A valine on a helix of ADP-ribose pyrophosphatase from Candidatus Nealsonbacteria marks the target site, forming a hydrophobic patch with nearby leucine and isoleucine side chains amid charged residues. The binder is a 71-residue minibinder. All structures and binding effects described here are computed, and none is measured.

Target sequence: MPNQYKNQIEVTIRAVICKDDEILVCKYREKDYCFFPGGHLEFGEKADEALIREMKEEAGLELTNCNFIGALENFFIEDDEDHHEIILAFEGSVYDGKLESLEDHLDFFWKDTNELVKGNILPLALSRAIIKWLEDKKPFWESQIN

Starting binder sequence: MSELQFKIEVVYMIVQGHTNEEIAEALRENGASDDEIRKVTTDLINHVEPPSEQQKYIKARLIDLKKYMGS

Modelled complex:
């Protein structure tokens, strides 16, 4: 019998929101790492609309634009489960950088973009791709598999 | 590659399990001098953050890379 793996590919949307020399990141209070804001794409929802909704719901931010900048194929193990994730990354802008932490235990921060190199803003492959994109503005496709 | 790109590349390759030789050669292939690789490595070591297990590993590997580069 051939091996059968029950695999579900997750599609997430992630925001690259820059203001001056800072980038928006978030963190669950009990965790020791940050990540990029966003969430899972819901069935039937356009990806840009999902990101606009998530930013308003989670951080009280009104995006003035939302443009696709790249995708990342990511495979990782969390809580003894394999995850295969396609991240759709979008740039966005805001008029006002005032933050409201509207989800319990989730905090938002503006961090200097130089802090992306500290290794605690995950996934690291996305941080790497974002640094490159900030400098060349070329849409990216990256894979963490293999 | 800019200095910031060299920095994230070193950190990324460490997390991916690359050897010091592989890291140094990758940076050289992208135009870094050995002095630039030493500077980037030292700057990263001096970045102080509350440690996670991953950050502890990264820091240990940066110290090892610094020794490999002869500084």
């Amino acid at each position: 019998m051939p091996n059968q793996y029950k695999n579900q590919i997750e599609v997430t949307i992630r925001a690259v929101i820059c203001k001056d020399d800072e980038i928006l990141v978030c963190k669950y209070r009990e965790k020791d790492y940050c990540f990029f804001p966003g969430g899972h794409l819901e069935f039937g929802e356009k990806a840009d609309e999902a990101l606009i909704r998530e930013m308003k719901e989670e951080a009280g931010l009104e995006l003035t634009n939302c443009n696709f900048i790249g995708a990342l194929e990511n495979f990782f193990i969390e809580d003894d489960e394999d995850h295969h994730e396609i991240i759709l990354a979008f740039e966005g802008s805001v008029y006002d950088g005032k933050l409201e932490s509207l989800e319990d235990h989730l905090d938002f921060f503006w961090k200097d973009t130089n802090e992306l190199v500290k290794g605690n803003i995950l996934p690291l492959a996305l941080s790497r791709a974002i640094i490159k994109w900030l400098e060349d503005k070329k849409p990216f496709w990256e894979s963490q598999i293999n | 590659m800019s200095e910031l790109q060299f920095k994230i590349e070193v950190v990324y390759m460490i997390v991916q399990g690359h050897t010091n030789e592989e890291i140094a050669e990758a940076l050289r292939e992208n135009g870094a001098s050995d002095d630039e690789i030493r500077k980037v490595t030292t700057d990263l070591i001096n970045h102080v953050e509350p440690p996670s297990e991953q950050q502890k590993y990264i820091k240990a590997r940066l110290i090892d890379l610094k020794k490999y580069m002869g500084s």

In the starting model, binder helix 1 lays L4, I8, V11, Y12 and V15 across the patch formed by target V117, L124 and I131. Binder E9 and E49 form salt bridges with target R128 and K118, respectively. Each design is made from the running best, initially this starting sequence.

The first design carries S52T, in a binder loop where serine only grazes target D32. Relative to the running best, the edit makes the predicted interaction much stronger. T52 now rests against D32, probably because threonine adds a methyl group for packing while keeping a hydroxyl suited to an acidic neighbour. S52T is carried forward.

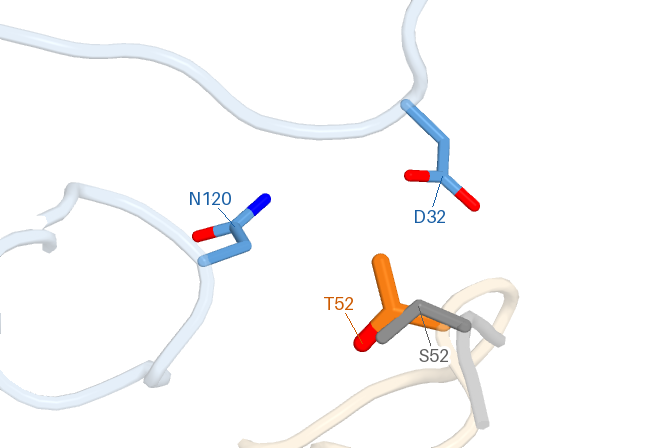
S52T beside target D32 and N120, with the old side chain gray, the new one orange and target residues blue. Each close-up shows one of several predicted models, with close polar atoms joined by dashes; some don't hold up in repeat predictions, and the text doesn't count them.

V11P/Q55L changes a helix 1 valine that contacts target L124 and a helix 4 glutamine that hydrogen-bonds to the target K118 backbone and touches N120. One would expect this variant to bind much more weakly than the running best. P11 hardly reaches L124, binder Y12 loses that residue too, and L55 makes no stable contact. Proline may distort the helix, and a leucine side chain cannot hydrogen-bond, but their shares of the loss are unresolved.

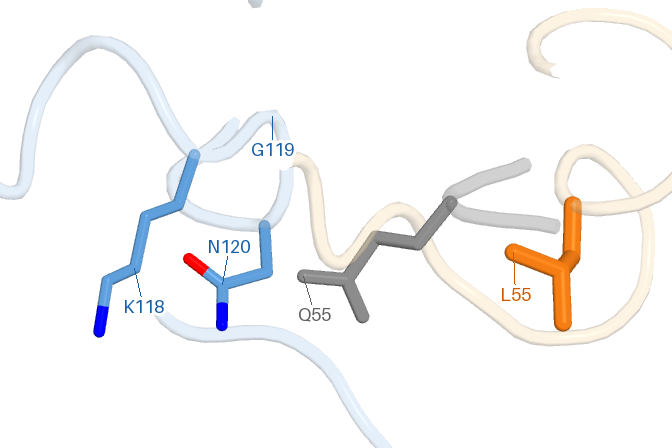
Q55L with target K118, G119 and N120.

Q5R/E53D replaces a helix 1 glutamine hydrogen-bonded to target E135 and a helix 4 glutamate with no lasting target contact. Following these edits, predicted binding is enhanced. R5 lies along target I131, K132 and E135, while D53 stays unengaged. Arginine's length and positive charge plausibly suit this edge of the patch, although the edit is not tested alone. Both edits are kept.

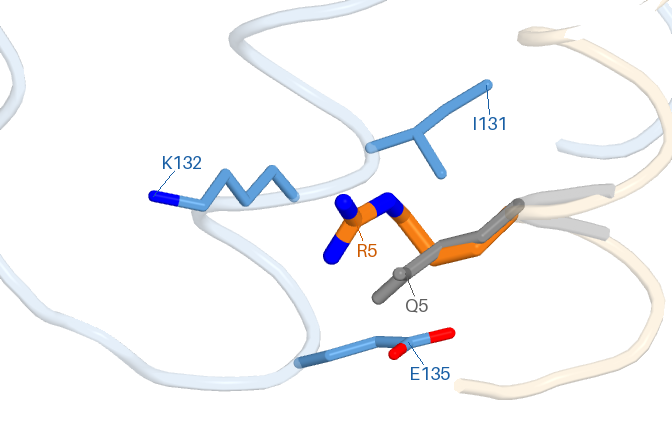
Q5R with target I131, K132 and E135.

I8K/I58L alters binder I8, which sits against target V117, R128 and I131, and I58 in helix 4, which skims target G119. With this pair, modelled binding weakens sharply. The variant has no reliable placement on the target, so its contacts cannot be read. A positive charge forced between hydrophobic residues and beside R128 is a likely cause.

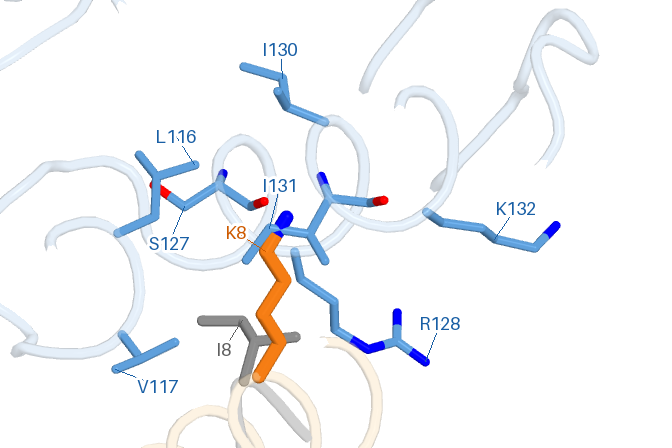
I8K overlaid on the earlier design's pose, near target V117, R128 and I131.

I8L exchanges the same isoleucine, in contact with target V117, R128 and I131, for its isomer. Relative to the running best, it makes the computed interaction much weaker. L8 keeps those partners and adds target L116, L124 and S127, but binder H47 loses its hydrogen bond to the target N114 backbone. Leucine's different branching may shift how the binder sits; the broader contacts alone would not suggest such a loss.

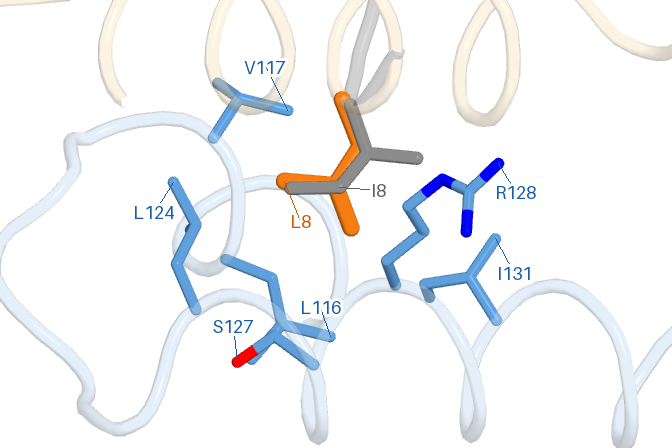
I8L among target L116, V117, L124, S127, R128 and I131.

V11Q puts a longer, polar side chain where binder valine meets target L124. The variant is expected to bind far less tightly than the running best. Q11 hydrogen-bonds to the target V117 backbone, but binder Y12 and L44 lose their packing against target L124 and V117, respectively, and the H47 hydrogen bond disappears from the binder. The new bond apparently cannot repay the disturbance around it.

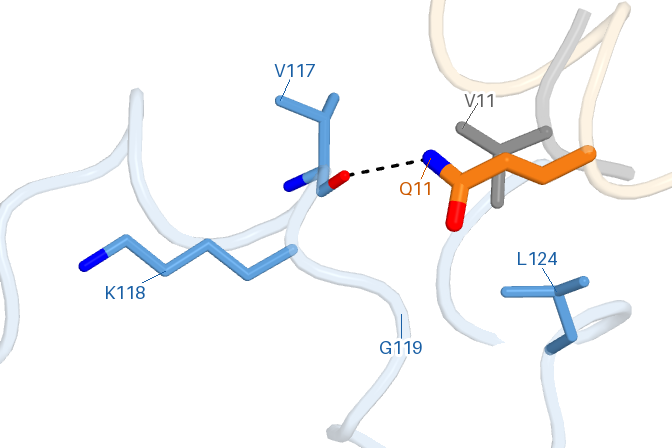
V11Q with target V117, K118, G119 and L124.

Q55M removes the binder amide that bonds to the target K118 backbone beside N120. Following this edit, predicted binding is greatly reduced. M55 touches both target residues without the hydrogen bond, and binder Q54 loses its own bond to the target G119 backbone. This suggests that the target loop needs a polar partner at position 55, for which packing is no substitute.

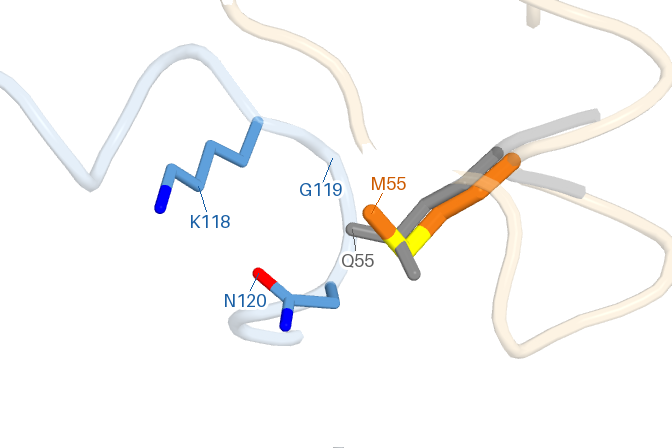
Q55M with target K118, G119 and N120.

L4Y/V15H edits both ends of the binder's hydrophobic stripe, where L4 contacts target N114 and I131 and V15 contacts target L124. With these edits, computed binding weakens markedly. Y4 keeps N114 but loses I131, while H15 stays on L124. Binder Q16 gains a hydrogen bond to target Q144 as binder H47 loses its bond to N114. Larger, more polar rings probably fit the patch poorly, though either edit could be responsible.

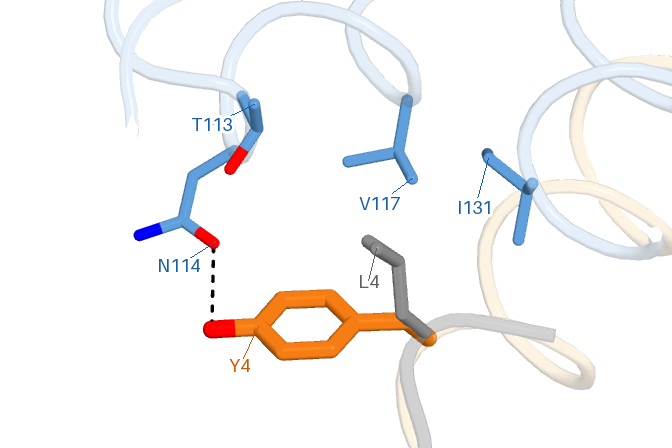
L4Y with target T113, N114, V117 and I131.

R5E/I8D introduces acids at binder R5, which lies along target I131, K132 and E135, and at I8, which meets target V117, R128 and I131. Relative to the running best, the pair makes the predicted interaction much weaker. No dependable bound arrangement emerges. Burying an aspartate is likely to be costly, and E5 may also repel target E135.

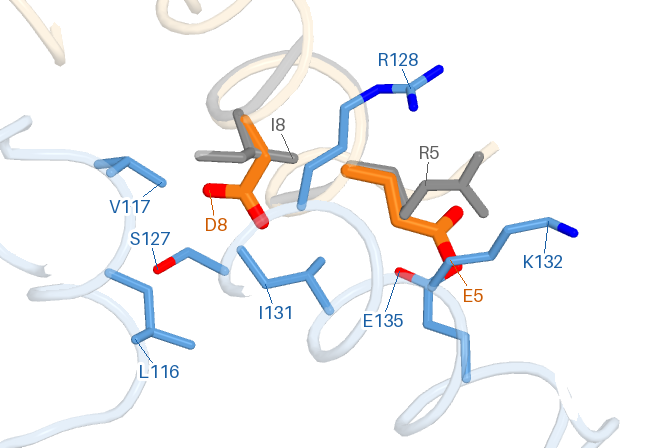
R5E/I8D overlaid on the earlier design's pose, near target V117, R128, I131, K132 and E135.

R5Q/T52S restores two starting residues, replacing the arginine against target I131, K132 and E135 and the threonine against target D32. One would expect the variant to bind more weakly than the running best. Q5 hydrogen-bonds to E135 again but reaches neither I131 nor K132, and S52 only brushes D32. The lost packing is a plausible cause, consistent with the earlier gains at these positions.

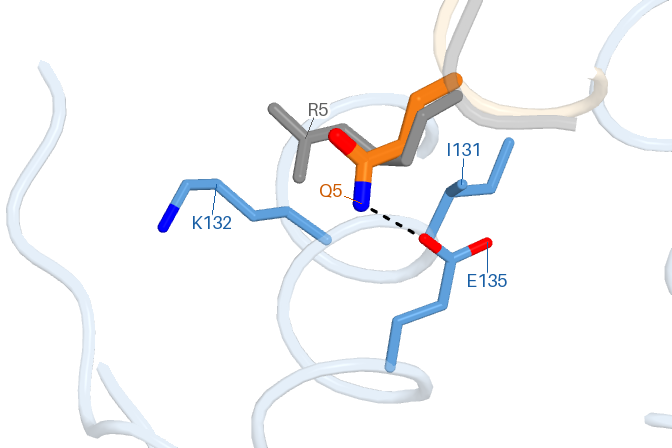
R5Q with target I131, K132 and E135.

V11F places an aromatic ring at the binder valine next to target L124. Following the edit, modelled binding is strongly reduced. F11 spreads over target V117, K118, G119 and L124, and binder E49 gains a salt bridge and a backbone hydrogen bond with K118. However, binder L44 leaves V117, and binder H47 loses target N114 and K118. The ring seems to make room for itself at the expense of helix 3.

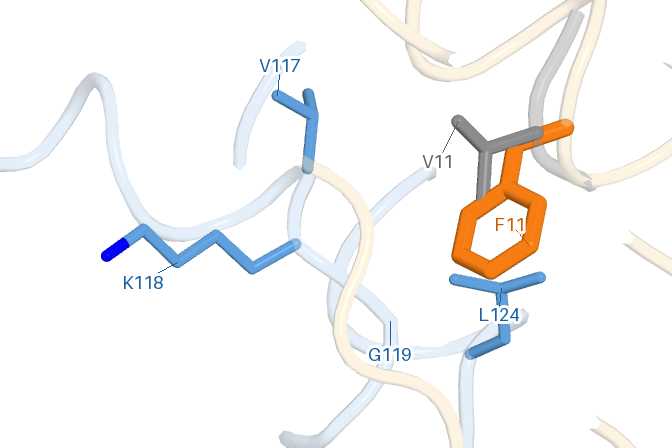
V11F with target V117, K118, G119 and L124.

K7G/V48L changes a helix 1 lysine resting on target V117 and a loop valine at the fringe of target V117 and K118. With this pair, predicted binding weakens. L48 gains packing against K118, but G7 scarcely reaches V117. Binder V11 also slips from target L124, and binder H47 and Q54 lose their hydrogen bonds to the target backbone. Glycine may both uncover V117 and loosen the helix, though its effect is not isolated.

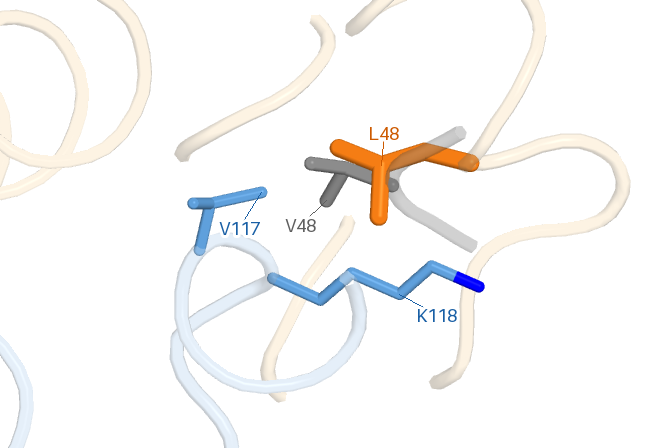
V48L with target V117 and K118.

E9N/L44V shortens the binder glutamate paired with target R128 and the helix 3 leucine lying on target V117. Relative to the running best, the edits make the modelled interaction much weaker. N9 offers R128 a hydrogen bond in place of the salt bridge, and V44 almost loses V117. Binder R5 loses target I131, and binder H47 loses target N114 and K118. Both the missing charge and the shorter reach may contribute.

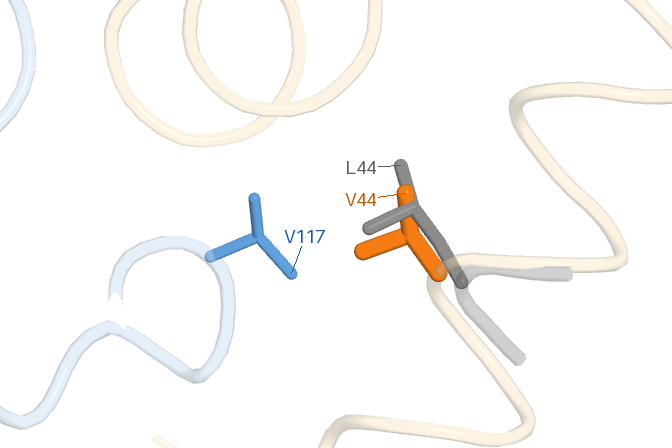
L44V with target V117.

H47M/V48I replaces the helix 3 histidine, which bonds to the target N114 backbone and touches K118, and the adjacent loop valine, which grazes target V117 and K118. This variant is expected to bind more tightly than the running best. M47 lies across N114, V117 and K118, and I48 meets K118. Binder L4 and I58 gain target V117 and G119, respectively, while binder V11 eases off target L124 and binder Q54 loses its bond to G119. Fuller hydrophobic cover around V117 appears to outweigh the lost hydrogen bonds. Both edits are carried forward.

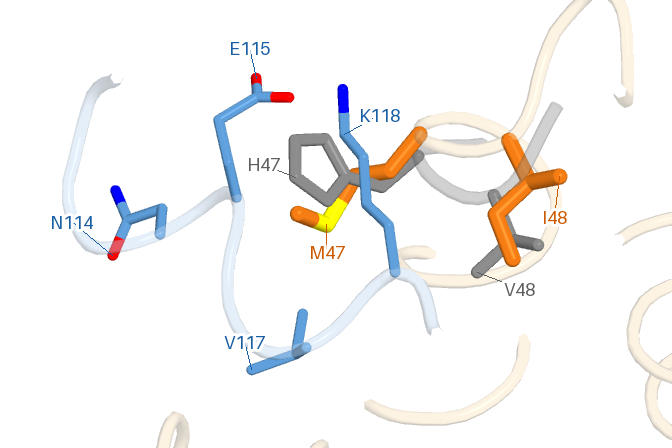
H47M/V48I with target N114, E115, V117 and K118.

Y12F/D53E alters a helix 1 tyrosine that contacts target L124, A125 and R128 and hydrogen-bonds to Q144, along with a helix 4 aspartate near the like-charged target D32. Following these edits, predicted binding is essentially unaltered. F12 retains the packing without the hydrogen bond, and E53 only skims D32. The ring probably matters more than its hydroxyl, unless the two edits offset each other. Neither is kept.

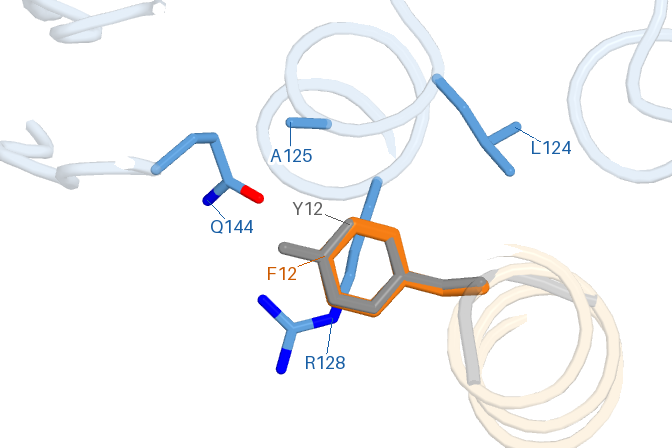
Y12F with target L124, A125, R128 and Q144.

V11Y/V15I enlarges binder V11, now only lightly touching target V117, G119 and L124, and binder V15, which rests on L124. With these edits, computed binding weakens greatly. Y11 presses on V117 and L124 and I15 keeps L124, but binder L4, I48 and T52 lose target V117, K118 and D32, respectively. As with glutamine and phenylalanine, a larger residue at position 11 seems to unsettle contacts elsewhere, although I15 may contribute.

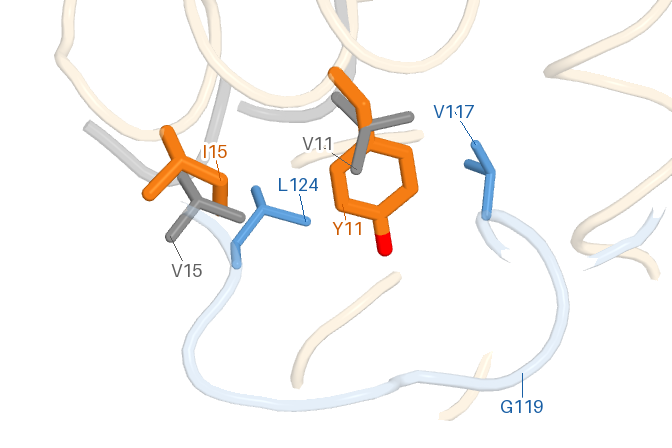
V11Y/V15I with target V117, G119 and L124.

I8Y/Y12K changes binder I8, set among target V117, L124, R128 and I131, and binder Y12, which spans target L124, A125, R128 and Q144. Relative to the running best, the pair makes the predicted interaction much weaker. The binder cannot be positioned with confidence. Tyrosine may be too bulky at position 8, while K12 removes a ring and brings positive charge near R128.

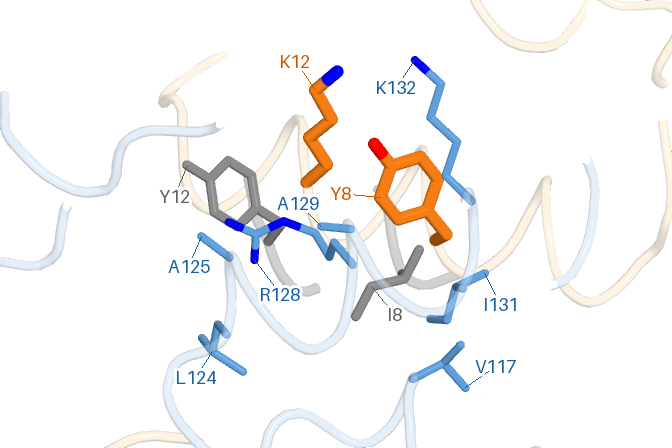
I8Y/Y12K overlaid on the earlier design's pose, near target V117, L124, A125, R128 and I131.

The best design overall is Q5R/H47M/V48I/S52T/E53D, predicted to bind much more strongly than the start. Its interface is modelled with confidence and includes a salt bridge from binder R5 to target E135.

Final binder sequence: MSELRFKIEVVYMIVQGHTNEEIAEALRENGASDDEIRKVTTDLINMIEPPTDQQKYIKARLIDLKKYMGS

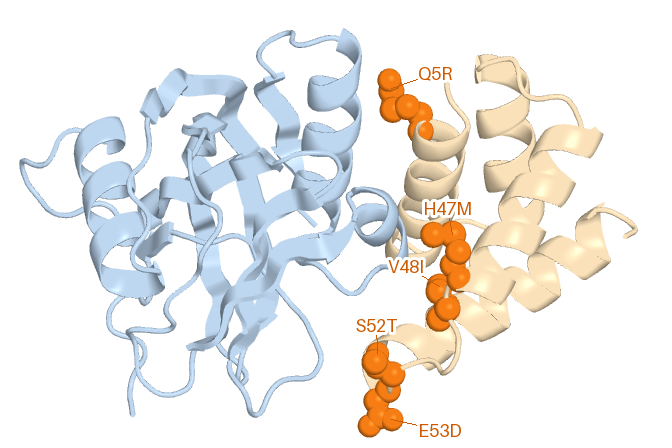
The final complex, with the target pale blue, the binder pale orange and side chains that differ from the start as orange spheres.

The predictions favor a binder that covers target V117, L124 and I131 with closely fitted hydrophobic side chains. On helix 1, this means isoleucine at 8, where even leucine is costly, a compact valine at 11 and an aromatic ring at 12. Paired edits also support aliphatic residues at 4 and 15, and leucine at 44, methionine at 47 and isoleucine at 48 around target V117 and K118.

At the rim, the predictions favor binder T52 against target D32 and binder Q55 bonded to the target K118 backbone. Less directly, they favor binder R5 and E9 opposite target E135 and R128. They disfavor charge or bulk at 8, larger residues at 11, nonpolar replacements at 55, and probably proline or glycine within helix 1. Extra contacts at one position do not by themselves improve predicted binding, particularly when neighbouring residues lose their fit.